Mutating an antibody Fv against an LpdD-like protein

The target is an LpdD-like chaperone-like domain-containing protein from Paenibacillaceae, possibly a single domain of it: MSSQKIDSKWSEAIRIRSIRMGVDVAFIVTGGKAHIGAAATAYWSEDGNVRVNALSLPGHREEELAAELATMASRSLRRTVAVVAGLHFEQPTKQDIEAIVAEARNKMKQVLNGESGTTE

The starting Fv, with its heavy (H:) and light (L:) chains each numbered sequentially, is: VH: QVQLQQSGPELVKPGASVKISCKASGYTFTKYRMNWVKQRPGQGLEWIGRINPSNGRTNYSEKFKGKATLTADKSSSTAYMHLSSLTSVDSAVYFCARGDSSGTVLSPFAYWGQGTSVTVSS VL: DILLTQSPAILSVSPGERVSLSCRASQSILEFLHWYQQRTNGSPRPLIKYASESISGIPSRFSGSGSGTDFTLNINSVESEDIADYFCQQVFGLWRTFGAGTKLELK

Predicted complex (target, then binder):
């Protein structure tokens, strides 16, 4: 599989910043005219499963992405993770939306592999 | 108990379409995405796509965009897959499958229907 | 799409042997890979989730390892009921993909 290169437009437009909360971490995922659209929390329950709760604000569709990123990060880091997502781009095509989601996932993969993201 | 009961075998001619049903029971239908998977004889599994029954949103594998259309009926707890413009490569067994977790689409497919055989006669 | 390459395509074994089935991803998928078993005329069932996690009701002779791009399913001591097709599935990308499978057969 060739890496489906994301146009530099999406790669530069989507950012993930991390905020430590003790041993746990929150990630702020932004793109475009960013404002909060969804949030998710993923955690390891006593039975050894990662559980996730997510919600979106009215008119926003980022809930599934937030839940997926939180789950990915919680499993990888073995910690409680919160994700706050705000992705707002003008009139995206269906293909644009798919590329934006793919870029967000790839950026989380980079952060989790120890590649530098924005730390605060 | 979670059960996924699919409609029966289909024998159709090239160019026709079919609609396969997957009736769910034993869980809250709208809380889990429903996945669809194709398996040709002697070949592996191909993910077709999924639908979120609560809002009708779909995600399709690129290969199946334009071939498959997924819908769900909340009142009957039934997911449907419509396959159009059938040719011999569409002859396969088709499964519906549900993940083991409602909160994420990253979980394995824990529950599968029995499969629906579609045969496109040449 | 993220491609999964399974090898070998066919593996012939005797009961009691330890076997390893390989799945390689075309790009890193972290731990987001599941293994499935499909017996003849049956529906698939999951064996191992998230590369290495056990699933309740699955015999302990099944185990998984790996992360990133290289993954292995191990069967500690093959039993006759383990004769089946085995598939890996990635769940990292937007689209799900399965490997082409490894057919486990009896010598």
């Amino acid at each position: 599989m060739s890496s489906q290169k994301i146009d530099s437009k999406w790669s530069e437009a989507i950012r993930i910043r991390s905020i430590r909360m003790g041993v746990d971490v929150a990630f702020i995922v932004t793109g475009g005219k960013a404002h909060i659209g969804a949030a998710a929390t993923a955690y390891w329950s006593e039975d050894g499963n990662v559980r996730v709760n997510a919600l979106s604000l009215p008119g926003h569709r980022e809930e599934e992405l937030a839940a997926e990123l939180a789950t990915m990060a919680s499993r990888s880091l073995r910690r409680t993770v919160a994700v706050v997502a705000g992705l707002h781009f003008e009139q995206p095509t269906k293909q644009d939306i798919e590329a934006i989601v793919a870029e967000a996932r790839n950026k989380m993969k980079q952060v989790l592999n120890g590649e530098s993201g924005t730390t605060e | 108990q979670v059960q996924l009961q699919q409609s029966g075998p289909e024998l159709v001619k090239p160019g026709a379409s079919v609609k396969i049903s997957c009736k769910a029971s034993g869980y809250t239908f709208t809380k889990y995405r429903m996945n669809w998977v194709k398996q040709r004889p002697g070949q592996g599994l191909e993910w077709i796509g999924r639908i979120n029954p609560s809002n009708g949103r779909t995600n399709y594998s690129e290969k199946f965009k334009g071939k498959a259309t997924l819908t769900a009926d909340k009142s009957s707890s039934t997911a449907y897959m419509h396959l159009s413009s059938l040719t011999s490569v569409d002859s396969a067994v088709y499964f519906c499958a549900r993940g083991d977790s409602s909160g994420t689409v990253l979980s394995p497919f824990a529950y599968w229907g029995q499969g629906t055989s579609v045969t496109v006669s040449s | 799409d993220i491609l999964l390459t399974q090898s070998p395509a066919i593996l012939s074994v005797s009961p009691g042997e330890r076997v390893s089935l390989s799945c390689r991803a075309s790009q890193s998928i972290l731990e987001f890979l599941h293994w499935y078993q499909q017996r003849t005329n049956g529906s698939p069932r999951p064996l191992i989730k998230y590369a290495s996690e056990s699933i309740s009701g699955i015999p302990s002779r099944f185990s998984g390892s790996g992360s990133g791009t290289d993954f292995t399913l191990n069967i500690n001591s093959v039993e006759s009921e383990d004769i089946a097709d085995y598939f890996c599935q990635q769940v990292f990308g937007l689209w799900r993909t399965f490997g082409a499978g490894t057919k486990l057969e009896l010598k």

Every structure and binding effect described here is predicted by computer rather than measured.

1. Take L:Phe32→Tyr + L:Leu94→Asp. L:Phe32 rests against the target's Met72 and Arg75, and L:Leu94 against Glu98, Val101 and Ala102. Is the pair positive, negative or null for predicted affinity? Strongly negative, most likely. The mutant has no reliable pose. Aspartate beside Glu98 may be repelled, but the added tyrosine hydroxyl could also contribute.

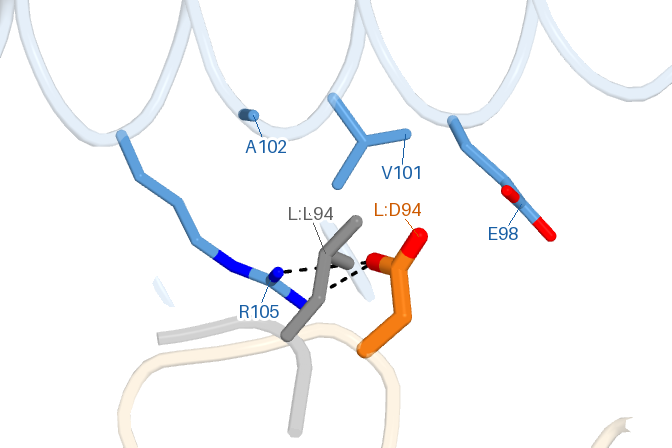
L:Leu94→Asp near Glu98, Val101, Ala102 and Arg105, with the old side chain gray, the new one orange and target residues blue. Only one of the repeated predictions is pictured each time, with dashes for its possible hydrogen bonds; the text goes by what most predictions agree on, which may be fewer bonds.

2. L:Leu30 lies against Lys109, and L:Tyr50 against Arg75. If we introduce L:Leu30→Tyr + L:Tyr50→Trp, does predicted binding go down? Yes, it drops sharply. The Fv cannot be placed with confidence. Either new side chain may fit less well than the one it replaces.

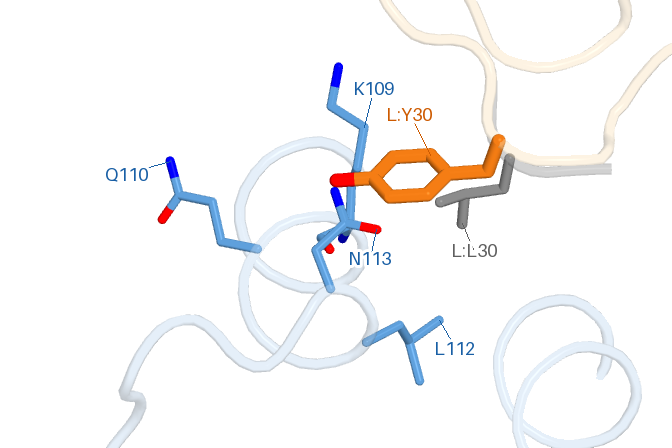
L:Leu30→Tyr, overlaid on the parent's pose, near Lys109, Gln110, Leu112 and Asn113.

3. H:Arg57 touches Arg61 despite their shared charge, and L:Gly93 makes a backbone hydrogen bond to Arg105. If you tried H:Arg57→Tyr + L:Gly93→Ala, what would you expect for modelled binding? A steep decline. No trustworthy complex emerges. Removing a like-charge pairing sounds helpful, and the contacts do not explain the loss or assign it to either mutation.

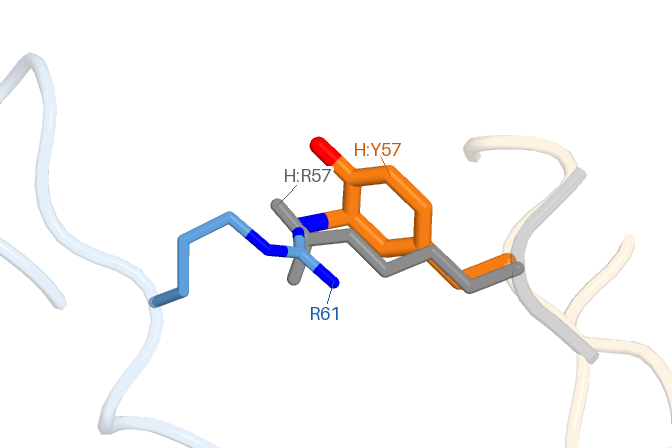
H:Arg57→Tyr beside the target's Arg61.

4. H:Val105, in CDR-H3, sits against Glu64 and Glu68. Does H:Val105→Thr weaken or strengthen predicted binding? It strengthens it. Threonine keeps valine's branched shape and forms a hydrogen bond to Glu68; a hydroxyl probably suits this acidic patch better than a methyl. This mutant becomes the parent sequence.

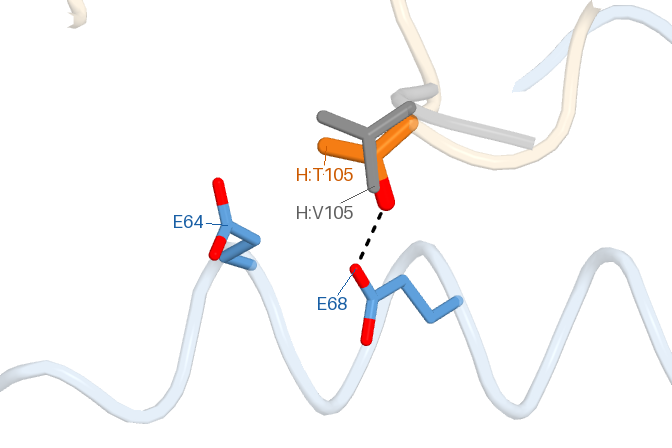
H:Val105→Thr beside Glu64 and Glu68.

5. L:Glu31 leans on Arg75 and forms a salt bridge with it, while L:Leu94 now touches Glu98. Should we expect L:Glu31→Pro + L:Leu94→Arg to leave predicted binding intact, or change it? Change it, much for the worse. The pose becomes uncertain. Proline cannot keep the salt bridge and restricts the backbone, which may outweigh any attraction between arginine and Glu98. Position 94 may also simply prefer a nonpolar residue.

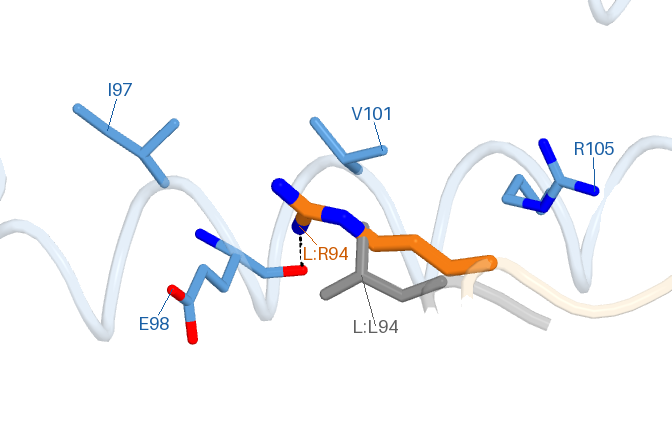
L:Leu94→Arg near Ile97, Glu98, Val101 and Arg105.

6. H:Gly103 only grazes Val52 and Ala67, and L:Leu94 meets Glu98. How would you rate H:Gly103→Ile + L:Leu94→Ile for predicted affinity: positive, negative or null? Positive, most likely. H:Ile103 settles against Val52, and L:Ile94 reaches Glu98, Val101 and Ala102. Elsewhere, H:Thr58 gains a backbone hydrogen bond to the target's Lys94, and H:Leu106 contacts Met72. Fuller hydrophobic packing plausibly helps, though the credit cannot be divided. Both mutations join the parent sequence.

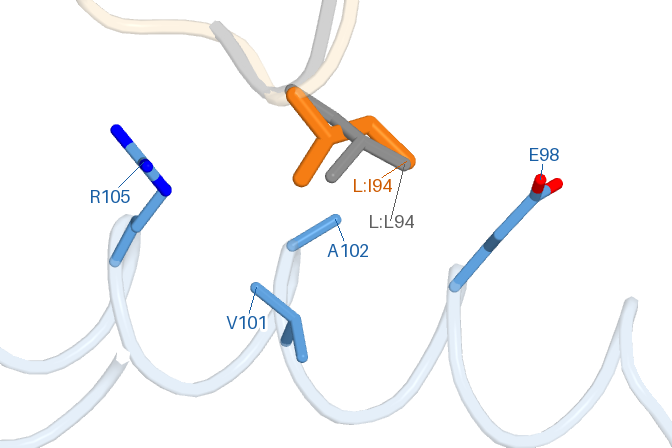
L:Leu94→Ile near Glu98, Val101, Ala102 and Arg105.

7. H:Arg33 forms a salt bridge with Glu64, and L:Tyr50 lies along Arg75. With H:Arg33→Tyr + L:Tyr50→Glu, does computed binding fall? Yes, a long way. No dependable pose is found. Glutamate could in principle pair with Arg75, but the mutant gives up both a salt bridge and an aromatic contact, and either could matter.

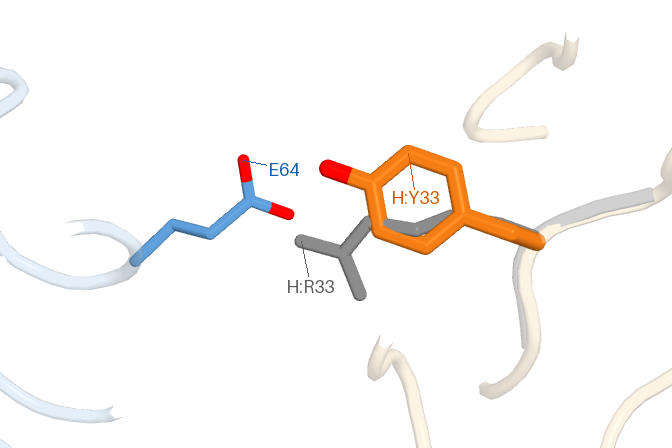
H:Arg33→Tyr, overlaid on the parent's pose, beside Glu64.

8. Suppose you make L:Tyr50→Arg alone, replacing the ring that meets Arg75. What would you anticipate for predicted binding? A large decline. The model no longer settles on a convincing complex. Arginine may repel Arg75, but mutants carrying tryptophan or glutamate here also fare badly, so the common factor may be losing tyrosine's particular fit.

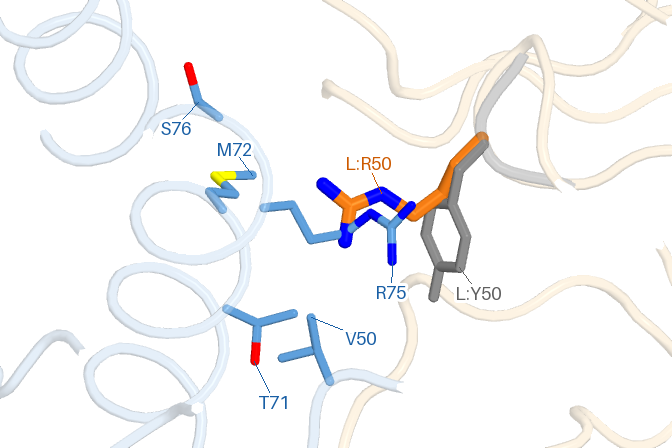
L:Tyr50→Arg, overlaid on the parent's pose, near Val50, Thr71, Met72, Arg75 and Ser76.

9. H:Thr104 nestles against Ala67 and Glu68. Is predicted binding weaker or stronger with H:Thr104→Tyr? Much weaker. The pose shifts, leaving the tyrosine just brushing Val23. H:Leu106 loses Met72, L:Phe32 loses Arg75, and L:Gln27 loses its hydrogen bond to Lys109. The ring is probably too large for the space against this helix.

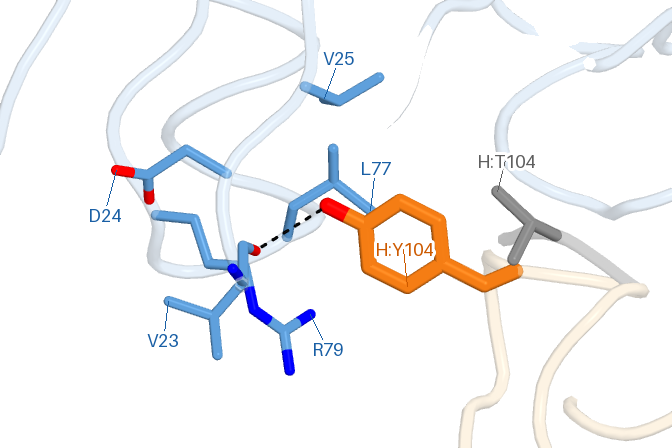
H:Thr104→Tyr, with the parent overlaid on the mutant's pose, near Val23, Asp24, Val25, Leu77 and Arg79.

10. L:Leu30 contacts Lys109. Would L:Leu30→Val preserve predicted binding, or alter it? Alter it, greatly for the worse. There is no credible pose to inspect. Valine is shorter and branches next to the backbone; given the tyrosine in mutant 2, this site may need leucine's specific reach and shape.

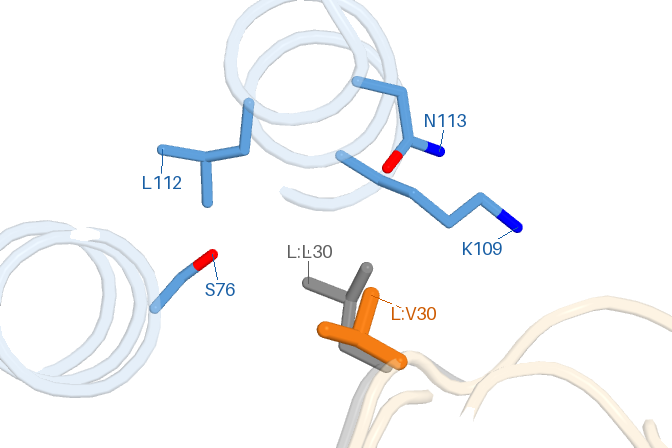
L:Leu30→Val, overlaid on the parent's pose, near Ser76, Lys109, Leu112 and Asn113.

11. H:Thr104 rests on Ala67 and Glu68, while L:Gly93 by now has only a glancing contact with Arg105. Is H:Thr104→Val + L:Gly93→Ala positive, negative or null for computed affinity? Positive, most likely. Both positions keep their contacts, and L:Trp95 gains packing against Glu98 and Ala102, although H:Leu106 lets go of Glu68. Valine may suit Ala67 while keeping threonine's size, and alanine may steady CDR-L3, but neither is tested alone. Alanine, also present in mutant 3, is evidently tolerated in this setting. The parent sequence takes both mutations.

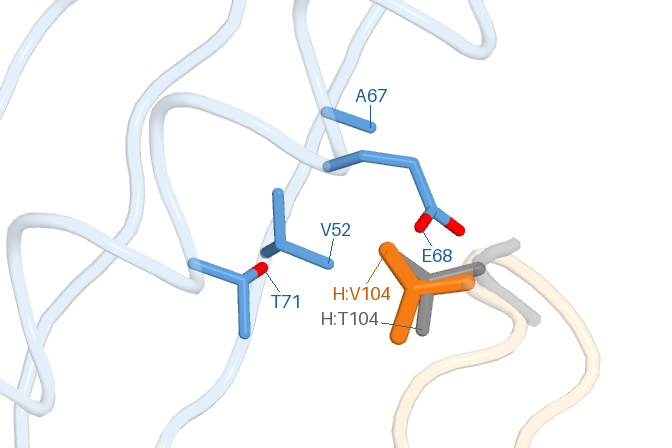
H:Thr104→Val near Val52, Ala67, Glu68 and Thr71.

12. H:Arg33 pairs with Glu64, and L:Phe32 touches Met72 and Arg75. If we bring in H:Arg33→Ile + L:Phe32→Trp, does modelled binding go down? Yes, severely. The placement of the Fv is unreliable. Isoleucine, like tyrosine earlier, cannot form the salt bridge, and tryptophan may crowd a site that fits phenylalanine. Their effects cannot be separated.

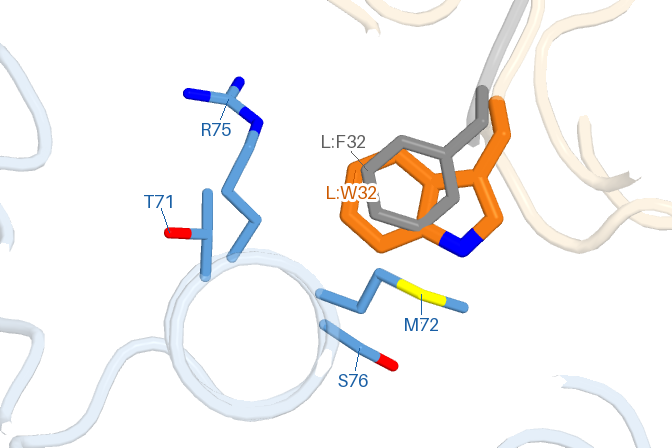
L:Phe32→Trp, overlaid on the parent's pose, near Thr71, Met72, Arg75 and Ser76.

13. L:Val91 makes a backbone hydrogen bond to Arg105. If you tried L:Val91→Thr, what would you expect for predicted binding? Essentially no change. The bond persists, H:Leu106 regains Glu68, and L:Leu30 picks up Met72. A backbone contact is probably indifferent to so similar a side chain. The parent sequence keeps valine.

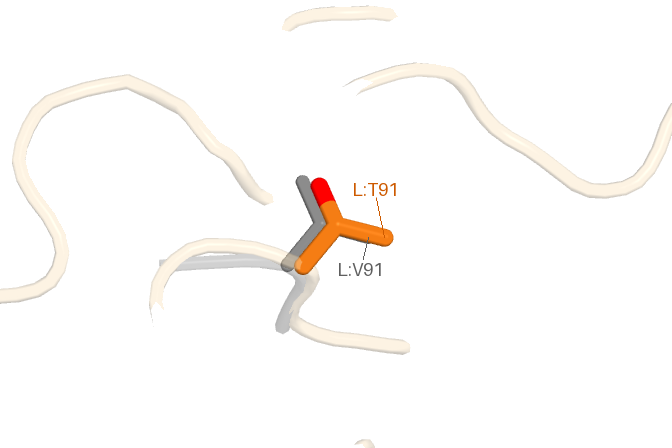
L:Val91→Thr, with no target residue near enough to draw.

14. H:Arg33 bridges to Glu64, and L:Arg96 sits near the similarly charged Arg105. Does H:Arg33→Lys + L:Arg96→Pro weaken or strengthen computed binding? Neither; it holds about steady. Lysine keeps the salt bridge, and proline has no consistent target contact. However, the H:Thr58 bond to Lys94, the H:Lys65 salt bridge with Glu98 and the L:Trp95 contact with Ala102 disappear. These losses may offset any relief from repulsion. Neither mutation is kept.

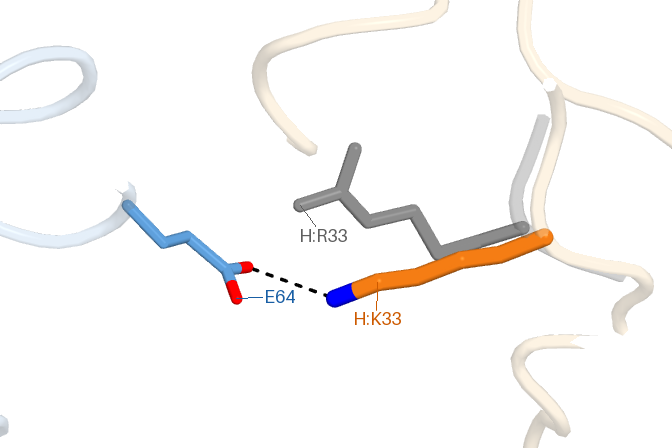
H:Arg33→Lys beside Glu64.

The best design is mutant 11, which carries H:Gly103→Ile + H:Thr104→Val + H:Val105→Thr + L:Gly93→Ala + L:Leu94→Ile. It has a confidently modelled interface and is predicted to bind far better than the start: VH: QVQLQQSGPELVKPGASVKISCKASGYTFTKYRMNWVKQRPGQGLEWIGRINPSNGRTNYSEKFKGKATLTADKSSSTAYMHLSSLTSVDSAVYFCARGDSSIVTLSPFAYWGQGTSVTVSS VL: DILLTQSPAILSVSPGERVSLSCRASQSILEFLHWYQQRTNGSPRPLIKYASESISGIPSRFSGSGSGTDFTLNINSVESEDIADYFCQQVFAIWRTFGAGTKLELK

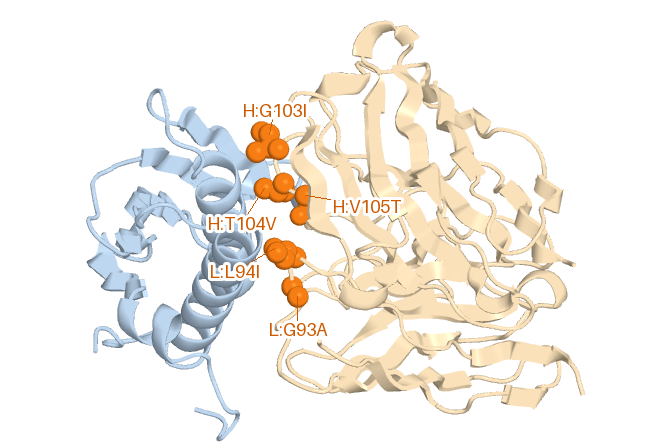
The whole final complex, with the target pale blue, the binder pale orange and side chains that differ from the start as orange spheres.

What does this target want from a binder? In CDR-H3, the predictions favor a hydrophobic H:Ile103 against Val52, a compact H:Val104 against Ala67 and Glu68, and H:Thr105 hydrogen bonding to Glu68, with H:Leu106 covering Thr71 and Met72. They also favor a positive charge, arginine or lysine, at H:33 opposite Glu64.

On the light chain, the favored design surrounds Arg75 with the rings of L:Phe32 and L:Tyr50 and the acids L:Glu31 and L:Glu53. L:Leu30 and L:Phe92 lie against Lys109, the CDR-L3 backbone bonds to Arg105, and the hydrophobic L:Ile94 and L:Trp95 cover the helix around Glu98.

The clearest things to avoid, each predicted from a single mutation, are a bulky ring at H:104, valine at L:30 and arginine at L:50. Charges at L:94, larger rings at L:32, proline at L:31 and uncharged residues at H:33 are also suspect, though tested only in pairs. Overall, the predictions favor modest changes that fill a gap or add a hydrogen bond while preserving the contacts with Glu64, Arg75 and Lys109.